# Side Chains at an Interface: A Minibinder for a Myb-like Protein

The target is a Myb-like domain-containing protein from Fungi incertae sedis; the sequence shown may be only one of its domains.

Target sequence: MNNENGPKSMPQGARNIIRSNDSPSLWNLTLSPGWTDQESEALRLAVMKFGIGNWAKIRECQVLPYKTNAQLNLQLQRLLGQQSTAEFAGLHIDPKVIGAKNAKIQGPNIKRKNNCIVNTGSALTKEELKTKILHNMEHYEIPESEWSTIELPKIENGCIDN

Starting binder, the first incumbent: SAEEDLMRELEGDSPVGRAVRKVEREGFSEESWREFQRIRAELAAIARREGSEEDWEFGRAFVRHFVRAVRRALRRRRR

Here is the predicted structure of the unmutated complex.
């Protein structure tokens, strides 16, 4: 028989990604175990459309029906490149823009795990947190005229339904 | 323009102008945060209903001016 050659070394998918002209370096570092690139892109679009941490809306749209809120949050951290998500709460941002910025941060106190800047436990006051949210809103939030038009992809479960 | 319309509201007796001036006068607080969020939600509802880009831009201009007011208030407090 010939062609079950397509062994699951779907690492070939990684080669195809490179051929699709994407920068592979952030990709390989931004996927949690059990996530595909398509699922990660769907999450990116969903948080841009509904705002960071609005898992209820994301679940209602069934774009990622087999992921729990915890799984969504962990993958969001990987896209952001940081463990803390509170400074983006509710914002309609592209998490990969934040991730690119975070990938460049260096310093003696910067610790990373799974390519995410570790939350050191230094608690922000409520005022400091909201000030950071306001800063991020001004600098990174996508205009509503743009995010309101985002169309979410349909993710097929394991290629059953294309 | 949306920026011109916002500037008029900043000087007038509107929820937008009152929220920005309150932060300028009293600083940033939980109350000012909640009022900011409420006003943003109202502006977004108007923009969705009317569908015009100017309404969306008015909401963005409000955010810019509110954030500027918060920064000025924080600088005055920290010197």
């Amino acid at each position: 028989m010939n062609n079950e050659n397509g062994p699951k070394s779907m690492p070939q998918g990684a080669r195809n990604i490179i051929r699709s002209n994407d920068s592979p370096s952030l990709w390989n570092l931004t996927l949690s175990p059990g996530w595909t690139d398509q699922e990660s892109e769907a999450l990116r679009l969903a948080v841009m459309k509904f705002g960071i941490g609005n898992w209820a809306k994301i679940r209602e749209c069934q774009v990622l029906p087999y992921k729990t809120n915890a799984q969504l949050n962990l993958q969001l951290q990987r896209l952001l490149g940081q463990q803390s998500t509170a400074e983006f709460a509710g914002l309609h941002i592209d998490p990969k823009v934040i991730g690119a910025k975070n990938a460049k941060i260096q310093g003696p106190n910067i610790k990373r795990k799974n390519n995410c800047i570790v939350n050191t436990g230094s608690a922000l006051t409520k005022e400091e947190l909201k000030t950071k949210i306001l800063h991020n809103m001004e600098h990174y939030e996508i205009p509503e005229s743009e995010w309101s038009t985002i169309e979410l992809p349909k993710i097929e479960n394991g290629c059953i339904d294309n | 323009s949306a920026e011109e319309d916002l500037m008029r509201e900043l000087e007038g007796d509107s929820p937008v102008g009152r929220a920005v001036r309150k932060v300028e006068r009293e600083g940033f607080s939980e109350e000012s945060w909640r009022e900011f969020q409420r006003i943003r939600a109202e502006l977004a509802a108007i923009a969705r209903r009317e569908g015009s880009e100017e309404d969306w831009e008015f909401g963005r201009a409000f955010v810019r001016h509110f954030v500027r007011a918060v920064r000025r208030a924080l600088r005055r407090r920290r010197r």

Every structure and every outcome below is computed by a structure prediction model, and none has been tested in the laboratory.

## 1. F28G + F36Y

Do F28G + F36Y weaken the predicted interaction between the binder and the target?

Yes, the model expects a much weaker interaction, and the incumbent stays. In the incumbent, loop residue F28 sits against the target's E127, K130 and L134, while F36 on helix 3 covers the target's L134 and M137. With both mutations the model no longer places the binder with confidence. Glycine has no side chain to bury, which may matter here, but the two effects can't be separated.

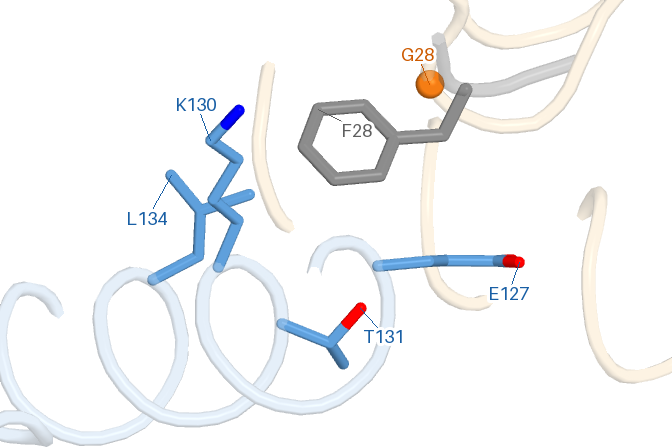
F28G near the target's E127, K130, T131 and L134, laid onto the earlier design's pose, with the old side chain gray, the new one orange and the target blue. Here and below, any dashes link polar atoms that lie close in one sampled model; some don't hold up in repeat predictions, and the text doesn't count them.

## 2. W56Y + V67A

When you have a moment, how does the W56Y + V67A mutant compare with the incumbent in predicted affinity for the target?

It is predicted to outperform the incumbent, and both mutations are carried forward. Both positions are on helix 4. Y56 still rests on the target's E144 and S145, as W56 did. A67 keeps its contact with the target's E138 but gives up the one with L134. Perhaps a smaller aromatic ring suits the polar pair E144 and S145, though the contacts alone don't account for the gain.

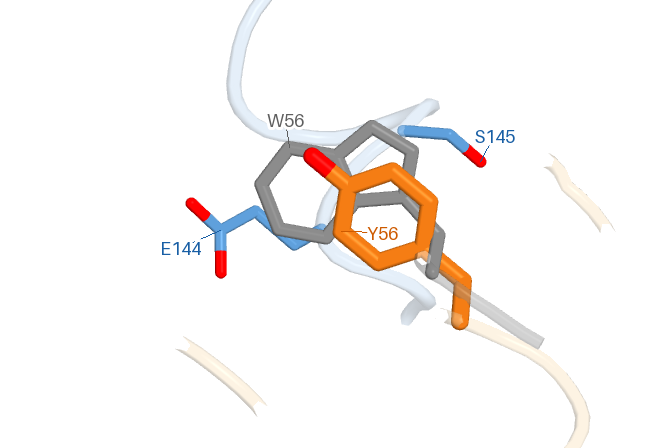
W56Y beside the target's E144 and S145.

## 3. F36W + E53D

Do F36W + E53D hurt the binder's predicted binding?

Yes, severely, so the incumbent is kept. F36 packs against the target's L134 and M137, and E53, on helix 4, hydrogen-bonds to the target's S145. The mutant gets no reliable placement, so its own contacts can't be read. Tryptophan is bulkier than phenylalanine and may not fit the same space; the shorter acid at 53 could also contribute.

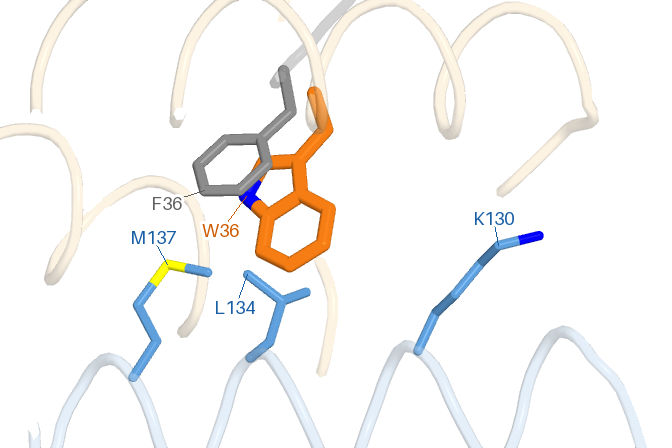
F36W near the target's K130, L134 and M137, laid onto the earlier design's pose.

## 4. R48S + R77Y

Is the predicted binding of the binder to the target lower or higher after R48S + R77Y?

Much lower, and neither mutation is adopted. R48 on helix 3 forms a salt bridge with the target's E144, and R77 near the end of helix 4 forms one with the target's E127. S48 keeps only a marginal contact with E144, and Y77 has no lasting partner. The likely reason is charge: two arginines that answer target acids are replaced by uncharged residues.

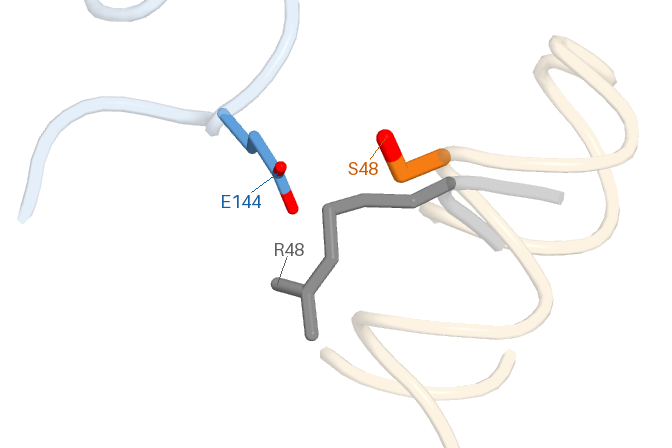
R48S beside the target's E144.

## 5. F36V + V63I

Are F36V + V63I likely to strengthen binding?

No, the mutant is predicted to bind less well, and the incumbent remains. V36 loses the steady contact that F36 makes with the target's L134 and M137. On helix 4, I63 touches the target's M137 and E138 just as V63 does, and F28 picks up a contact with the target's T131. The lost contact at 36 is the likelier cause, since valine is too small to replace the ring.

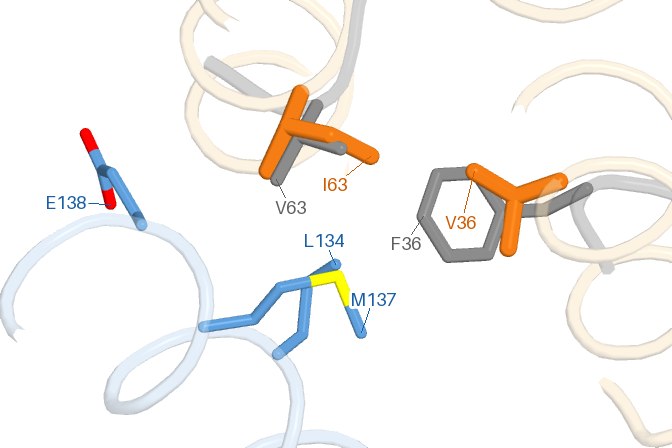
F36V and V63I near the target's L134, M137 and E138.

## 6. W33D + L74H

Do W33D + L74H weaken the predicted interaction?

Yes, by a large margin, and the incumbent is unchanged. W33, on helix 3, lies over the target's K130, I133 and L134; L74, on helix 4, leans on the target's T131. The mutant has no trustworthy pose. Aspartate could pair with K130, but it is small and charged, a poor substitute for an aromatic ring against I133 and L134. The share due to L74H is unknown.

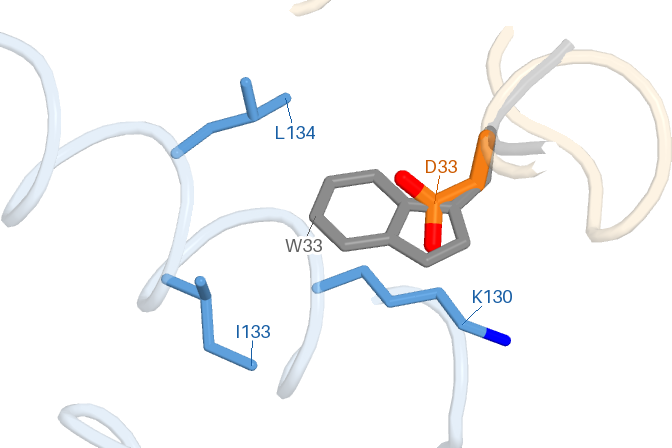
W33D near the target's K130, I133 and L134, laid onto the earlier design's pose.

## 7. F28Y + R40L

How does the F28Y + R40L mutant compare with the incumbent in predicted affinity?

It falls far short, so nothing is carried forward. F28 contacts the target's E127 and K130 here. R40, on helix 3, both covers the target's M137 and forms a salt bridge with the target's E141. The model can't settle on a placement for the mutant. Leucine might still cover M137, but it can't answer the charge on E141. F28Y may share the blame.

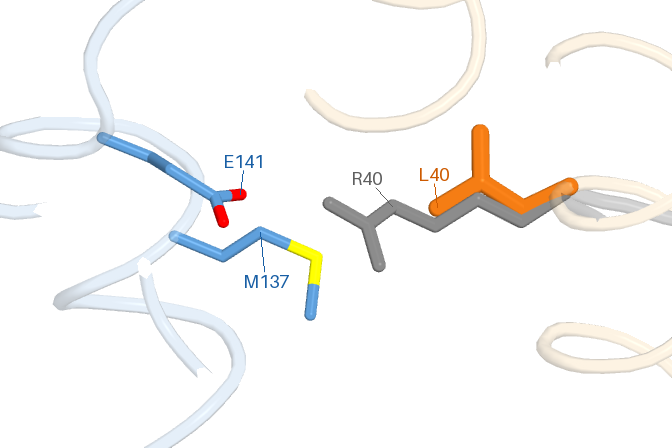
R40L near the target's M137 and E141, laid onto the earlier design's pose.

## 8. F36Y + E53D

Do F36Y + E53D hurt predicted binding?

Yes, badly, and the incumbent holds. F36 lies on the target's L134 and M137, and E53 hydrogen-bonds to the target's S145. Again the predicted placement is unreliable. Tyrosine is nearly phenylalanine with a hydroxyl added, and that polar group may be unwelcome beside two greasy target residues. E53D leaves the cause uncertain.

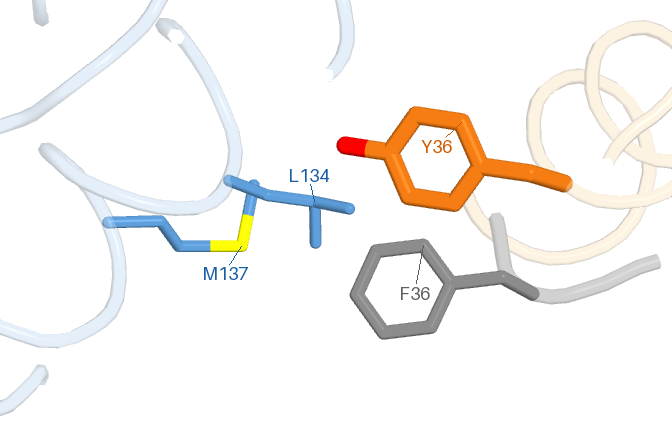
F36Y near the target's L134 and M137, laid onto the earlier design's pose.

## 9. L6F + G17A

Is predicted binding lower or higher after L6F + G17A?

Neither; it is essentially the same, and the incumbent is retained. L6 on helix 1 and G17 on helix 2 have no steady contact with the target, and neither do F6 and A17. Changes away from the interface, if the binder's fold tolerates them, would be expected to matter little.

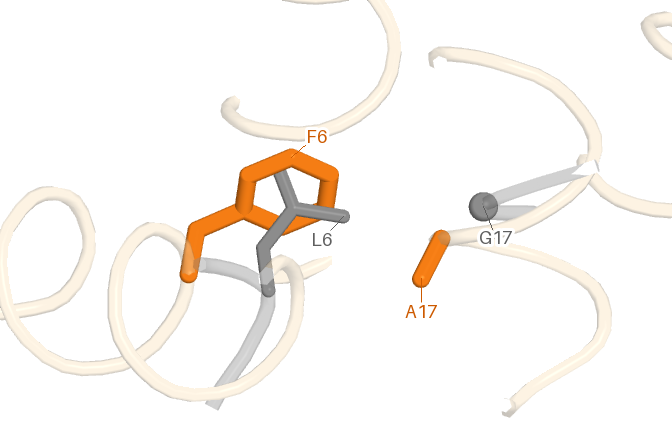
L6F and G17A, with no target residue close enough to be drawn.

## 10. R40A + R68D

Are R40A + R68D likely to strengthen binding?

No, the prediction is a steep loss, and the incumbent stays. R40 covers the target's M137 and pairs with the target's E141, while R68 on helix 4 has no steady target contact. The mutant's pose is too uncertain to read. Alanine removes both the length and the charge that R40 offers, a plausible cause, although R68D also reverses a charge.

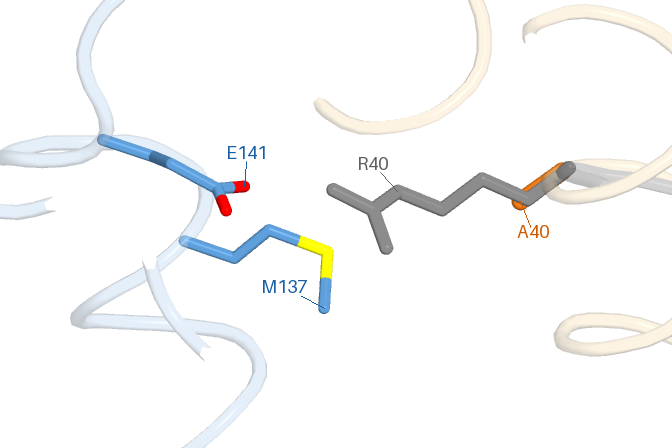
R40A near the target's M137 and E141, laid onto the earlier design's pose.

## 11. E30D + L74Q

Do E30D + L74Q weaken the predicted interaction?

No, the interaction is predicted to tighten, and both mutations join the incumbent. On helix 3, D30 preserves the salt bridge that E30 makes with the target's K130. On helix 4, L74 merely rests against the target's T131, whereas Q74 hydrogen-bonds to it. A polar side chain facing a polar threonine is a reasonable explanation, but the mutations were tried only together.

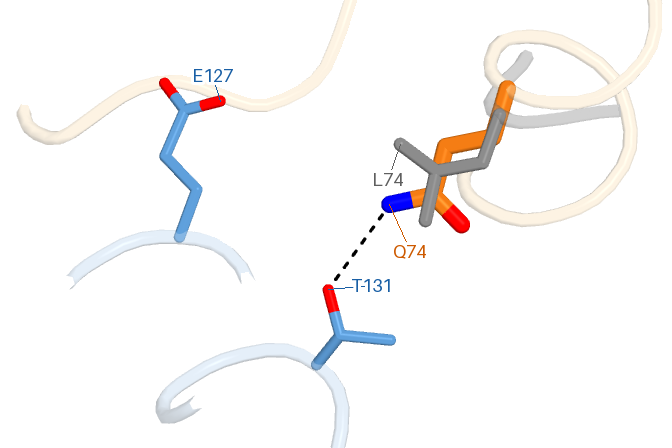
L74Q near the target's E127 and T131.

## 12. S29N + Y56M

How does the S29N + Y56M mutant compare with the incumbent in predicted affinity?

It matches the incumbent closely and isn't adopted. S29, in the loop, has only a faint contact with the target's E127, and N29 has none that lasts. Y56 sits firmly on the target's E144 and S145, while M56 only grazes them. The weaker contact at 56 evidently costs little in the prediction, and the contacts don't show why.

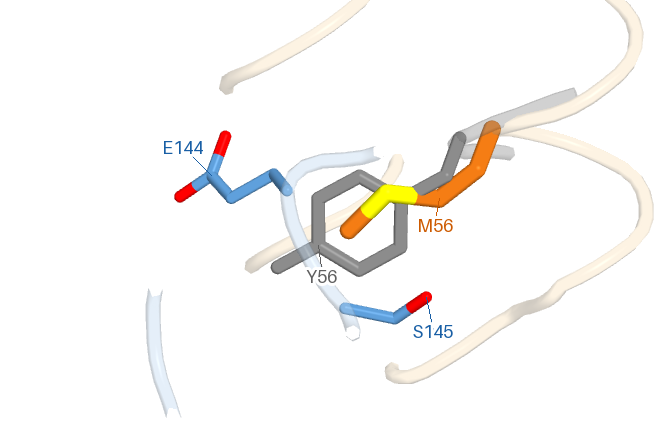
Y56M beside the target's E144 and S145.

## 13. S32A + Q37L

Do S32A + Q37L hurt predicted binding?

No, they help, and both are carried forward. Both residues are on helix 3. Position 32 has no steady target contact before or after, and position 37 grazes the target's M137 either way. Elsewhere, the backbone of F28 gains a hydrogen bond to the target's K130. The direct contacts of the mutated residues don't explain the improvement.

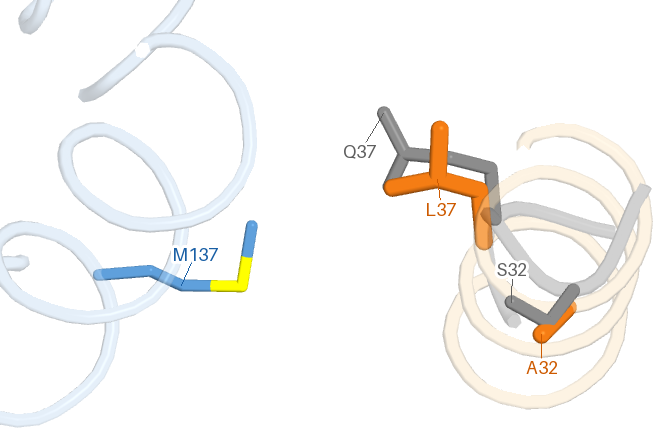
S32A and Q37L, with the target's M137.

## 14. F36D + R64K

Is predicted binding lower or higher after F36D + R64K?

Far lower, so the incumbent stands. F36 still covers the target's L134 and M137, and R64 on helix 4 makes slight contact with the target's E138. No dependable pose emerges for the mutant. R64K keeps the positive charge, so the likelier culprit is F36D, which sets a charged group against hydrophobic target residues.

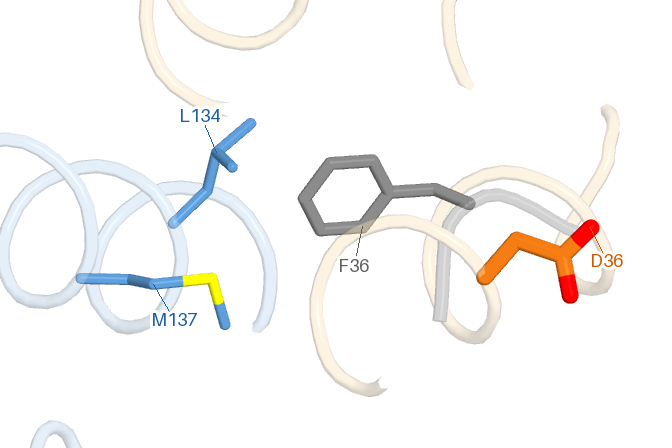
F36D near the target's L134 and M137, laid onto the earlier design's pose.

## 15. W33L + A67V

Are W33L + A67V likely to strengthen binding?

No, they probably weaken it greatly, and neither is kept. W33 spans the target's K130, I133 and L134, and A67 touches the target's L134 and E138. The mutant's placement isn't credible. Leucine is hydrophobic but smaller and not aromatic, so it may cover too little. A67V restores the starting residue, which makes it a less obvious suspect, though not a cleared one.

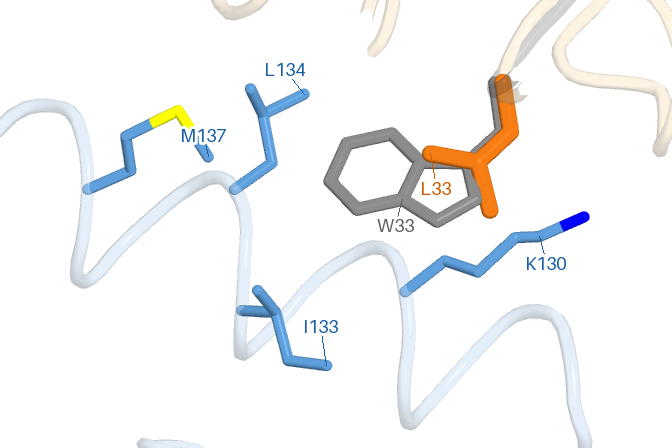
W33L near the target's K130, I133, L134 and M137, laid onto the earlier design's pose.

## 16. S29W + V70F

Do S29W + V70F weaken the predicted interaction?

Yes, strongly, and the incumbent is unchanged. W29 finds no steady partner on the target. On helix 4, F70 keeps V70's contact with the target's L134 and adds K130. Meanwhile F28 loses its contacts with K130 and L134, including its backbone hydrogen bond to K130. The added bulk probably displaces F28, but which mutation does so is unclear.

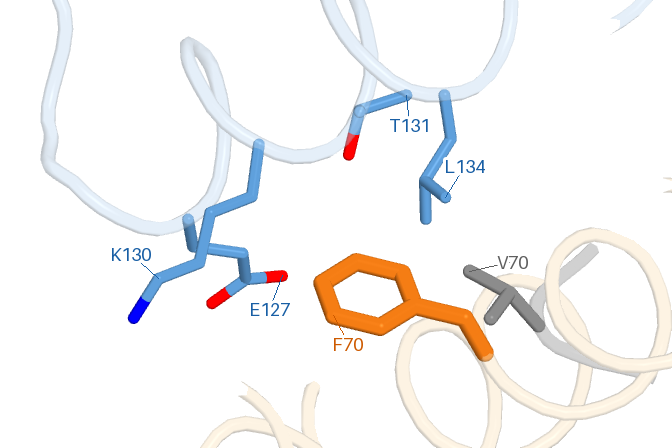
V70F near the target's E127, K130, T131 and L134.

## 17. F36P + Y56P

How does the F36P + Y56P mutant compare with the incumbent in predicted affinity?

It falls far short, and the incumbent remains. F36 contacts the target's L134 and M137; Y56 contacts the target's E144 and S145. The model finds no convincing pose for the mutant. Proline generally disrupts helices, and these mutations put one in each of two interface helices while also removing two aromatic rings.

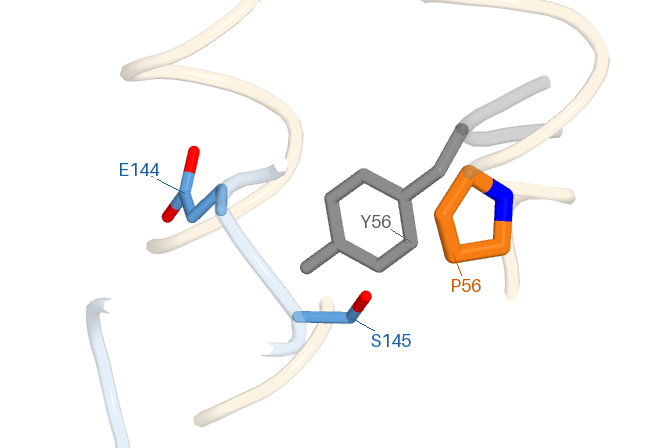
Y56P near the target's E144 and S145, laid onto the earlier design's pose.

## 18. W33R + R71K

Do W33R + R71K hurt predicted binding?

Yes, heavily, so neither is adopted. W33 covers the target's K130, I133 and L134, and R71 on helix 4 forms a salt bridge with the target's E138. The mutant can't be placed reliably. R33 would bring positive charge close to K130, a likely repulsion, while K71 at least retains its charge.

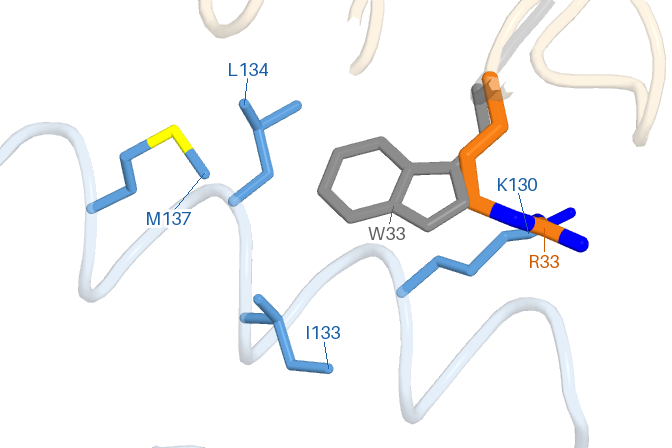
W33R near the target's K130, I133, L134 and M137, laid onto the earlier design's pose.

## The overall best

The best design is the incumbent carrying W56Y + V67A + E30D + L74Q + S32A + Q37L, predicted to be far better than the starting binder.

Final binder: SAEEDLMRELEGDSPVGRAVRKVEREGFSDEAWREFLRIRAELAAIARREGSEEDYEFGRAFVRHFARAVRRAQRRRRR

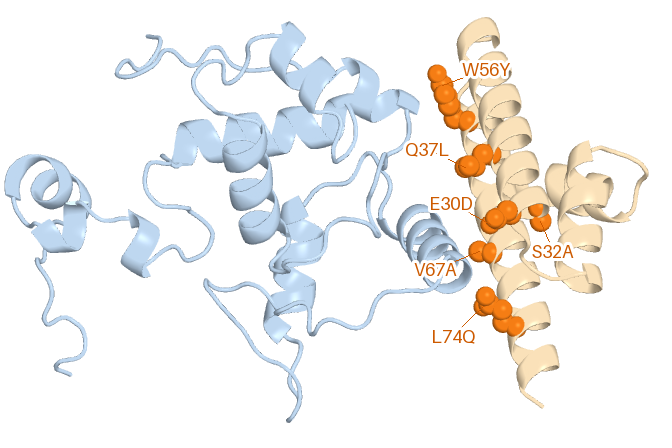
The whole final complex, with the target pale blue, the binder pale orange and the side chains that differ from the start shown as orange spheres.

## What this target wants from a binder

The predictions favor an aromatic, hydrophobic center. F36 faces the target's L134 and M137, and its replacement by Y, W, V, D or P always accompanies a loss. W33 faces K130, I133 and L134, and the mutants with D, L or R there all fare far worse. F28 seems to want phenylalanine too, though G and Y were tried only alongside other risky mutations.

Around that center, the target's acids favor arginines: R40 for E141, R48 for E144, R71 for E138 and R77 for E127. The target's K130 wants an acid, and D30 serves. Position 74 seems to suit a polar glutamine near T131, and position 67 accepts a small alanine. Position 56 is more forgiving: tyrosine and methionine are predicted to do about equally well.

What to avoid is charge or lost bulk at 33 and 36, proline within the interface helices, loss of the arginines' charge, and extra bulk around 29 and 70. Because every mutant carries two mutations, these remain leanings of the model, not isolated effects.